# Shaping a minibinder against a Bacteroidaceae HNH nuclease domain protein

The target was an HNH nuclease domain-containing protein from Bacteroidaceae.

Target sequence: MDIKRIVLESNNEEETDYFVSSDGRIFKEITPSKNGNGYAMVTIYKNGIGYTKSVHRIVAKAFLQKVKGKEYINHINGDKMDNRLENLEWCTPHENTEHYHKTLRNGKPMYNQKACLQIIDGEVIAEYKSLNEASRRTGVSVSNIYCCCIGKTTTAGGYQWKYKI

Starting binder: SVVERYQNKEFTADAAIDFLEESWNFSIDQLIEAFEQFDKSQRSVLMEVVIDFRFLGLDGGLFEDLSDEEFERLIEVLMQ

Modelled complex:
Amino acid sequence: MDIKRIVLESNNEEETDYFVSSDGRIFKEITPSKNGNGYAMVTIYKNGIGYTKSVHRIVAKAFLQKVKGKEYINHINGDKMDNRLENLEWCTPHENTEHYHKTLRNGKPMYNQKACLQIIDGEVIAEYKSLNEASRRTGVSVSNIYCCCIGKTTTAGGYQWKYKI
Amino acid sequence: SVVERYQNKEFTADAAIDFLEESWNFSIDQLIEAFEQFDKSQRSVLMEVVIDFRFLGLDGGLFEDLSDEEFERLIEVLMQ
Repeated sequence: MDIKRIVLESNNEEETDYFVSSDGRIFKEITPSKNGNGYAMVTIYKNGIGYTKSVHRIVAKAFLQKVKGKEYINHINGDKMDNRLENLEWCTPHENTEHYHKTLRNGKPMYNQKACLQIIDGEVIAEYKSLNEASRRTGVSVSNIYCCCIGKTTTAGGYQWKYKI
Repeated sequence: SVVERYQNKEFTADAAIDFLEESWNFSIDQLIEAFEQFDKSQRSVLMEVVIDFRFLGLDGGLFEDLSDEEFERLIEVLMQ
């Protein structure tokens, strides 16, 4: 199916946001907005009800074959507004974090990093500069480590965890 | 309400991400009120995603500008 932009011949061949397909359908381009985190968003309406969706998730769900265990989408070139199919891939949290570190390391701090301590039998056996690093190094989920650090659970992955003061 | 959209289907990580995207403009108090309407299993899924967004530098990047105290309020609700 071929799609071409509609132009207004009566208005000096001005391009429109409307498109026609070779099978006779008419489409209108929705211009995405940018959310506070820099991602392209659209609101799709059905029966007067709006559903806000991220463009990269719409593209990935429609065109990328789902990979078991991968729930997140990586922008391969790091441009959050570049939602072409070739720039998107399904990923795990850890894969996305590794790509982010490699791509954006050049001056942007990662989230609110707090050093944490891995403890067994009352002794600190390791220190990590962040919960992300602790999770990556030990395989214990960030959520379980976080809950230990804030005092809501006693152990995660067989260890105690505390924020470094 | 945005919460009602999710009451009659399986609540996966995908559904949790969809909810958080649809509520992107909620204040903390509005998020807490919404979180209280989910059941315990749904809140467990939400907690995993919310923590991933806060600490793992994921595509969503949500919650990075919250204070530790504000974020703990969200987690307290999700743990109930």

All structures and binding effects described here were predicted by computation, not measured in experiments.

## Binder helix 4 and the loop that follows it

The first design combined F55R, L58V, D59Q and L66R, and it ranked worse than the starting binder, which remained the current lead. In helix 4, F55 had rested against target L131, V142 and Y146, whereas arginine reached only Y146. In the following loop, V58 kept leucine's partners, Q59 traded its backbone hydrogen bond with target Y39 for one with N96, and R66 made no lasting contact. Putting a charge on a hydrophobic patch was a plausible cost, though it was not tested alone.

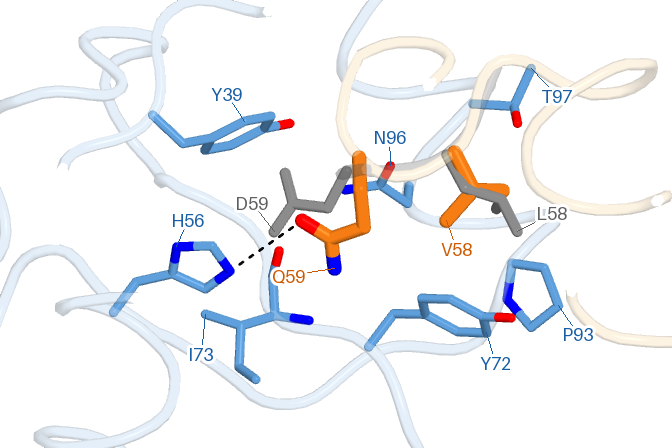
D59Q and L58V, with old side chains in gray, new ones in orange, and target residues including Y39, H56, Y72, P93 and N96 in blue. Dashes in these pictures mark polar contacts in a single prediction; the text goes by what most predictions agree on, which may be fewer bonds.

L56M, at the end of helix 4, was predicted to boost binding and became the current lead. Methionine preserved leucine's contacts with target P93, N132 and V142 and its backbone hydrogen bond to T97, while also reaching H94. Nearby, binder D59 and G60 gained hydrogen bonds to target H75 and N35, respectively. A longer, unbranched side chain probably followed this surface more closely and helped the loop settle.

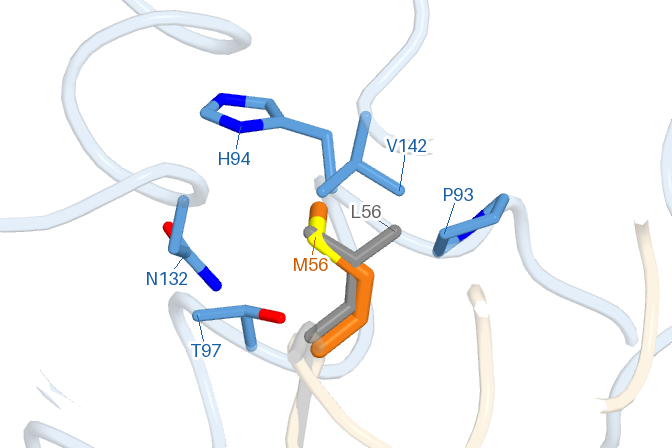
L56M beside target P93, H94, T97, N132 and V142.

With L58P in the loop, predicted binding was weaker than for the current lead. Leucine had lain against target Y72, P93 and N96, but proline left them and only grazed target Y39. Proline is short and restricts the backbone, so it may have both removed hydrophobic contact and redirected the loop.

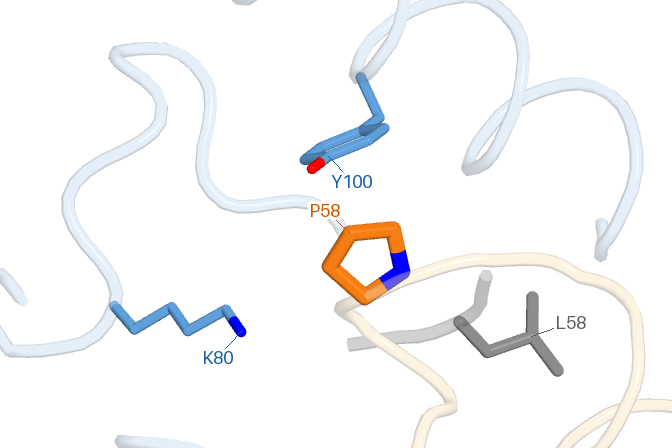
L58P with target K80 and Y100, the old binder laid onto the new pose.

Pairing D18Q in helix 2 with M56H gave a design that ranked far worse. In the current lead, D18 formed salt bridges with target K53, R57 and K61, and M56 sat against target P93 and V142. The mutant could not be placed reliably on the target, so its contacts were unknown. Losing the negative charge, introducing a polar ring at position 56, or both could have been responsible.

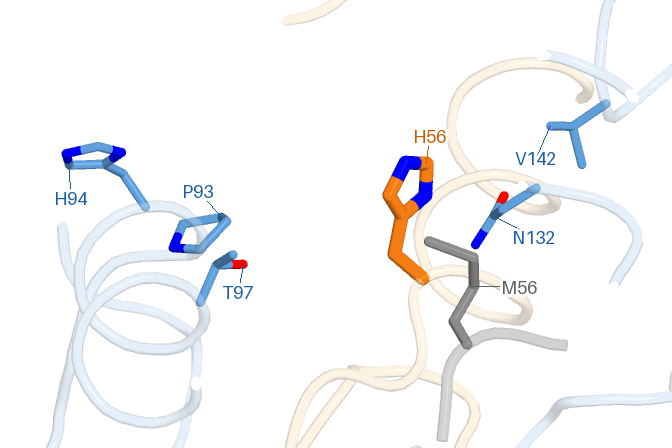
M56H with target P93, H94, T97, N132 and V142.

M56Y together with E72M was predicted to be severely damaging. Tyrosine touched much the same surface as methionine, but the backbone hydrogen bond to target T97 disappeared, as did the bond from binder D59 to target Y39. In helix 5, M72 met target I150, where glutamate had only brushed Y146. The rigid ring may have displaced the neighbouring backbone, although an effect of E72M could not be excluded.

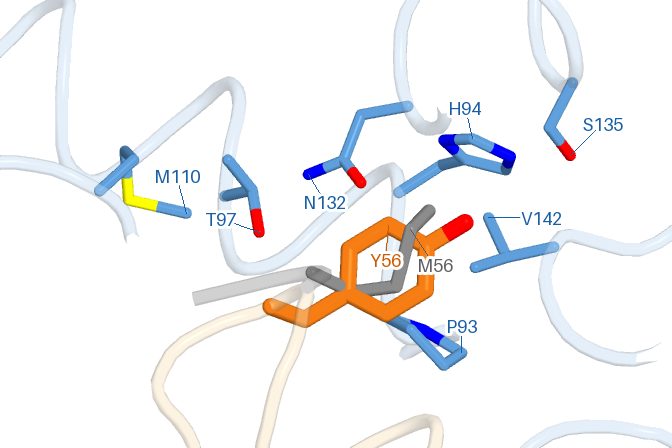
M56Y among target residues including P93, H94, T97, N132 and V142.

A design carrying S23T, F26Y, F53M and the reversion M56L was inferior by the score. Binder positions 23, in helix 2, and 26, in the loop after it, had no stable target contact before or after. In helix 4, M53 lost phenylalanine's contact with target Y72, and L56 gave up target H94 and the bond to T97. The reversion probably contributed, since leucine had already ranked below methionine there.

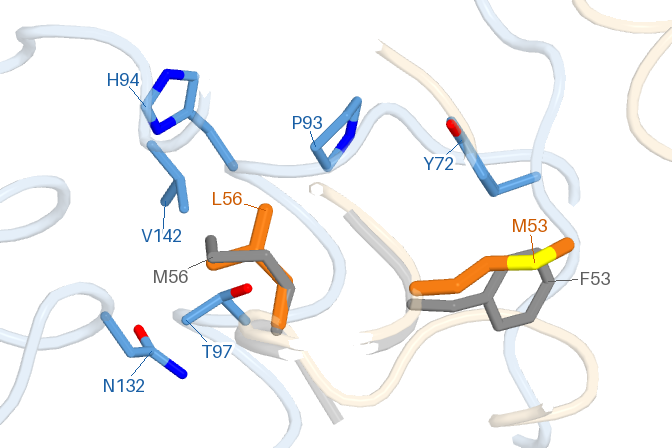
M56L and F53M with target Y72, P93, H94, T97, N132 and V142.

## Binder helix 1 and other points along the interface

R5H, D18N, L58M and I75L together were predicted to diminish binding greatly. In the current lead, R5 in helix 1 engaged target G50 and Y51, and D18 paired with target K53, R57 and K61. Binder L58 lay against target Y72, P93 and N96, and I75 in helix 5 against target Y146. No trustworthy arrangement of the mutant complex emerged, so the loss could not be traced to any one site. Both designs that neutralized D18 ended this way, which suggested, without isolating it, that the charge mattered.

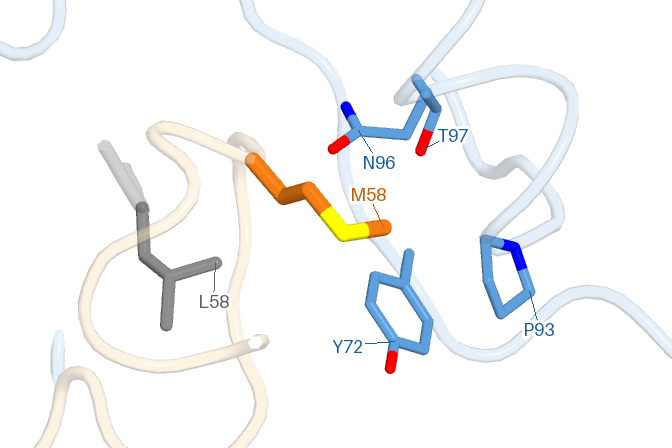
L58M with target Y72, P93, N96 and T97.

On its own, R5T ranked worse than the current lead. Arginine had hydrogen-bonded to the backbone of target G50 and lain along Y51, whereas threonine only skimmed Y51. Threonine can also donate a hydrogen bond, but it was probably too short to reach this target strand from helix 1.

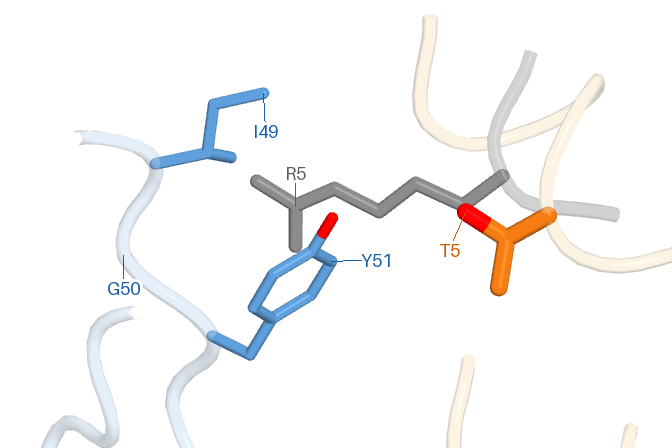
R5T beside target I49, G50 and Y51.

## Binder helices 4 and 5 and their connecting loop

Predicted binding was weaker when E48N in helix 4 was combined with L58P. N48 formed a hydrogen bond to target S143, which glutamate had hardly touched. Proline again abandoned target Y72, P93 and N96, this time settling against Y100, and binder E21 lost its salt bridge to target R57. Given the result for L58P alone, proline was the likelier cause, and the new hydrogen bond apparently could not compensate.

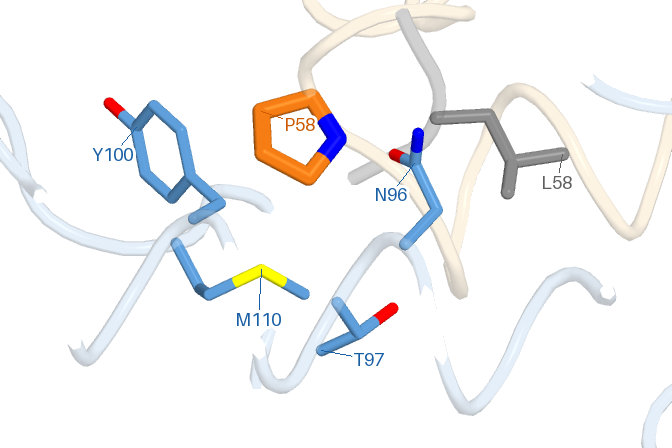
L58P with target N96, T97, Y100 and M110, the old binder superimposed on the new pose.

The combination of E48A and M56Y was far inferior by the score. Alanine gave up only a marginal contact with target S143. Tyrosine gained a hydrogen bond to target H94 but again lost the backbone bond to T97, and binder D18 lost its salt bridges to target R57 and K61. Large losses with different partner mutations pointed toward the shared tyrosine, perhaps too bulky for this site.

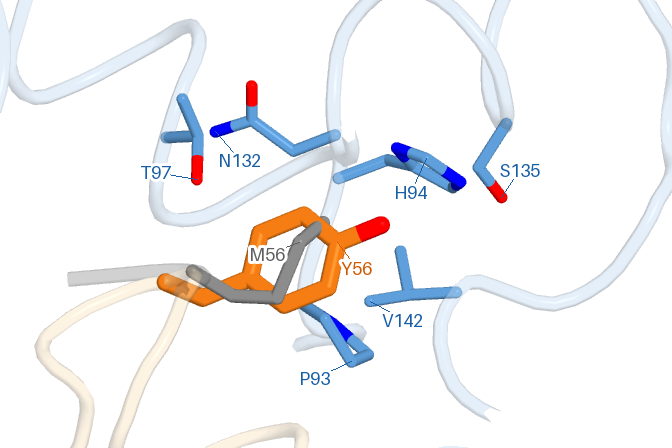
M56Y with target P93, H94, T97, N132, S135 and V142.

V49L, F55I, E64D and E76I were jointly predicted to be damaging. In helix 4, L49 made fuller contact with target Y72, while I55 retained target L131, V142 and Y146 but lost N112 and a backbone hydrogen bond to N132. In the loop, D64 stayed against target Y111. In helix 5, I76 still touched target K152 but could no longer form a salt bridge. The smaller side chain at 55 or the missing charge at 76 may have outweighed any gain.

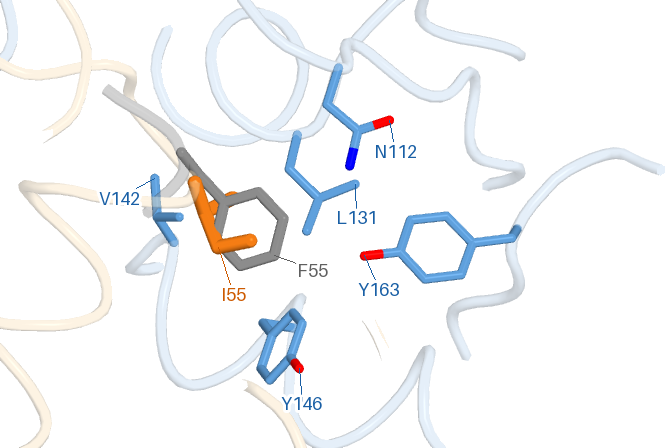
F55I with target N112, L131, V142, Y146 and Y163.

The design with D65G and M79Q ranked worse. In the loop, glycine removed a faint contact with target N37. Near the end of helix 5, methionine had touched target C147 and K152, and glutamine kept only K152. A polar amide may suit that surface less well than methionine does, although glycine could also have loosened the loop.

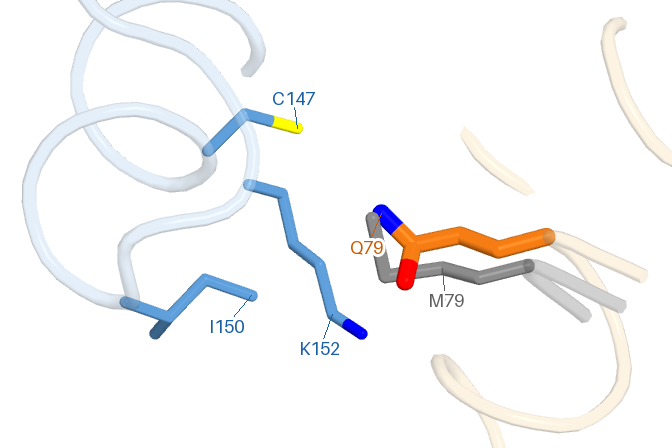
M79Q beside target C147, I150 and K152.

## Binder helix 4 and its surroundings

E36L with R54Y was predicted to be advantageous, and both joined L56M in the current lead. Position 36, in helix 3, had no persistent target contact in either form. In helix 4, R54 had already touched and hydrogen-bonded to target N112, and Y54 held that residue with a backbone-to-backbone bond. Binder F55 and E72 also gained contacts with target K114, while E76 lost its salt bridge to target K152. Tyrosine may have seated the helix better against this target loop, but an indirect benefit from L36 remained possible.

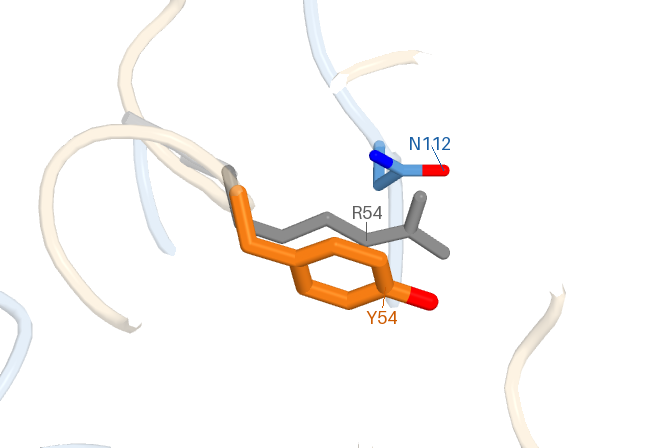
R54Y beside target N112.

F53M, now made alone, was predicted to diminish binding. Phenylalanine had leaned against target Y72, whereas methionine found no stable partner, and binder M56 lost its backbone bond to target T97. Hydrophobic character alone seemed insufficient here, perhaps because a flat ring meets tyrosine better than a flexible chain does.

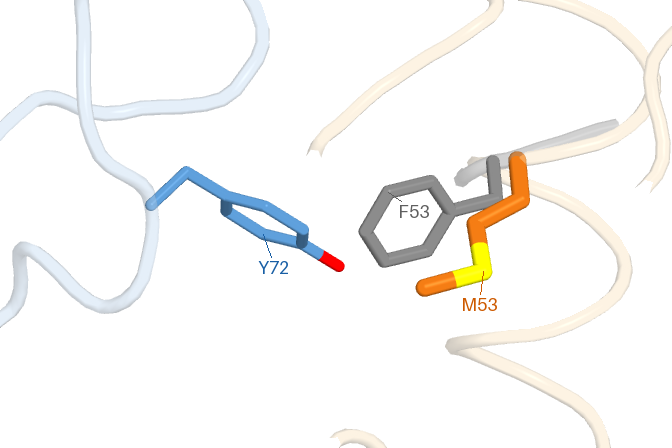
F53M beside target Y72.

Predicted binding became much weaker with the loop mutations D59S and G60N. D59 had nestled among target Y39, H75 and N96, hydrogen-bonding to each through its side chain or backbone, but serine kept only a glancing contact with Y39. N60 moved against target Y39, and its backbone bonded there instead of to N35. The loss of the aspartate network offered a likely explanation, though replacing glycine may also have restricted the shape of the loop.

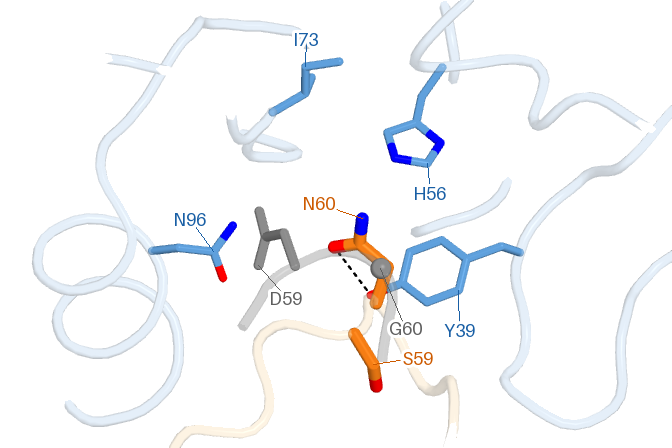
D59S and G60N with target Y39, H56, I73 and N96, the old binder overlaid on the new pose.

S44A in helix 4 was predicted to be tolerated, ranking about level with the current lead, and it was not carried forward. Neither serine nor alanine made lasting contact with the target, which fitted the neutral result. Elsewhere, binder E22 lost contact with target Y51 and E64 lost a backbone bond to target N112, without evident cost.

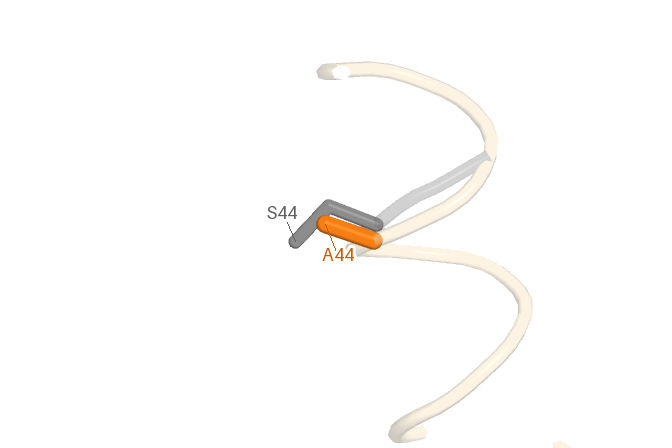
S44A, with no target residue close enough to be drawn.

A design combining T12E, S23T, S41E and G57N was superior by the score and became the current lead. Position 12, just before helix 2, still only brushed target E71, and positions 23 and 41, in helices 2 and 4, remained without stable contacts. The clearest change came just after helix 4, where glycine had scarcely reached the target. N57 lay against target Y100 and M110 and hydrogen-bonded to the backbone of Y111. Filling that space with an amide was a plausible source of the gain, but helix 2 contacts also rearranged, and G57N was never tested alone.

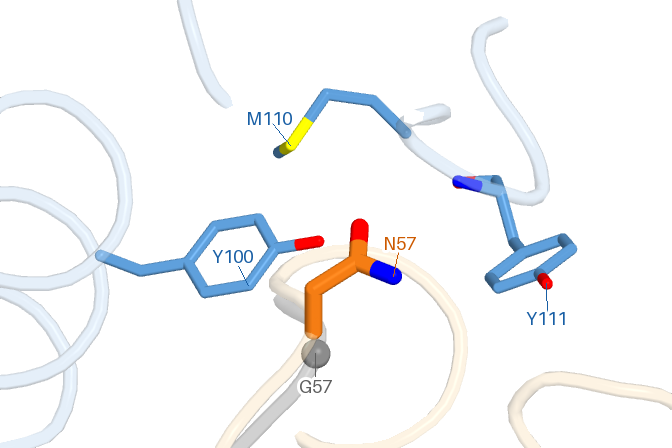
G57N with target Y100, M110 and Y111.

## The interface as a whole

That design was the best overall and ranked far better than the starting binder, with a confidently predicted interface. It carried T12E, S23T, E36L, S41E, R54Y, L56M and G57N.

Final binder: SVVERYQNKEFEADAAIDFLEETWNFSIDQLIEAFLQFDKEQRSVLMEVVIDFYFMNLDGGLFEDLSDEEFERLIEVLMQ

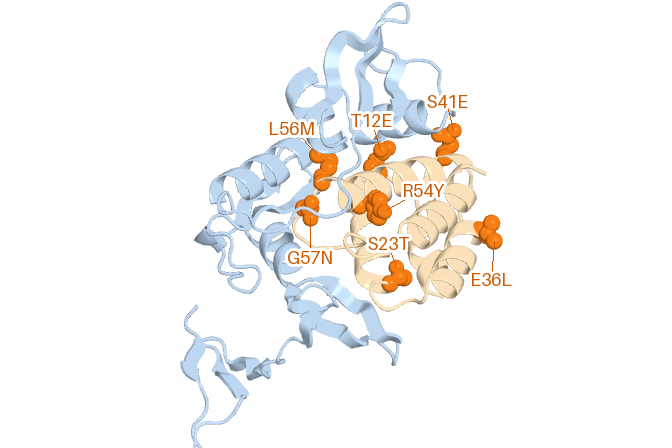
The whole final complex, with the target in pale blue, the binder in pale orange and side chains that differ from the start as orange spheres.

The predictions favored a binder centred on the end of helix 4 and its following loop. Single mutations gave the firmest evidence: aromatic F53 against target Y72, flexible M56 against target P93, H94 and V142, and aliphatic L58 against target Y72, P93 and N96. Combined mutations suggested keeping aromatic F55 on target L131, V142 and Y146, Y54 beside target N112, an amide at 57 reaching the backbone of target Y111, and D59 followed by G60 near target Y39 and H75.

Farther out, the favored binder had a long hydrogen-bond donor, R5, for the backbone of target G50. Less certainly, it needed acidic D18 for target R57 and K61, and nonpolar M79 near target I150 and K152. The predictions argued against proline at binder position 58, methionine at 53 and a short side chain at 5. With the caution due to combined mutations, they also disfavored rings at 56, a charged or smaller residue at 55, and removal of the carboxylate at 18 or 59.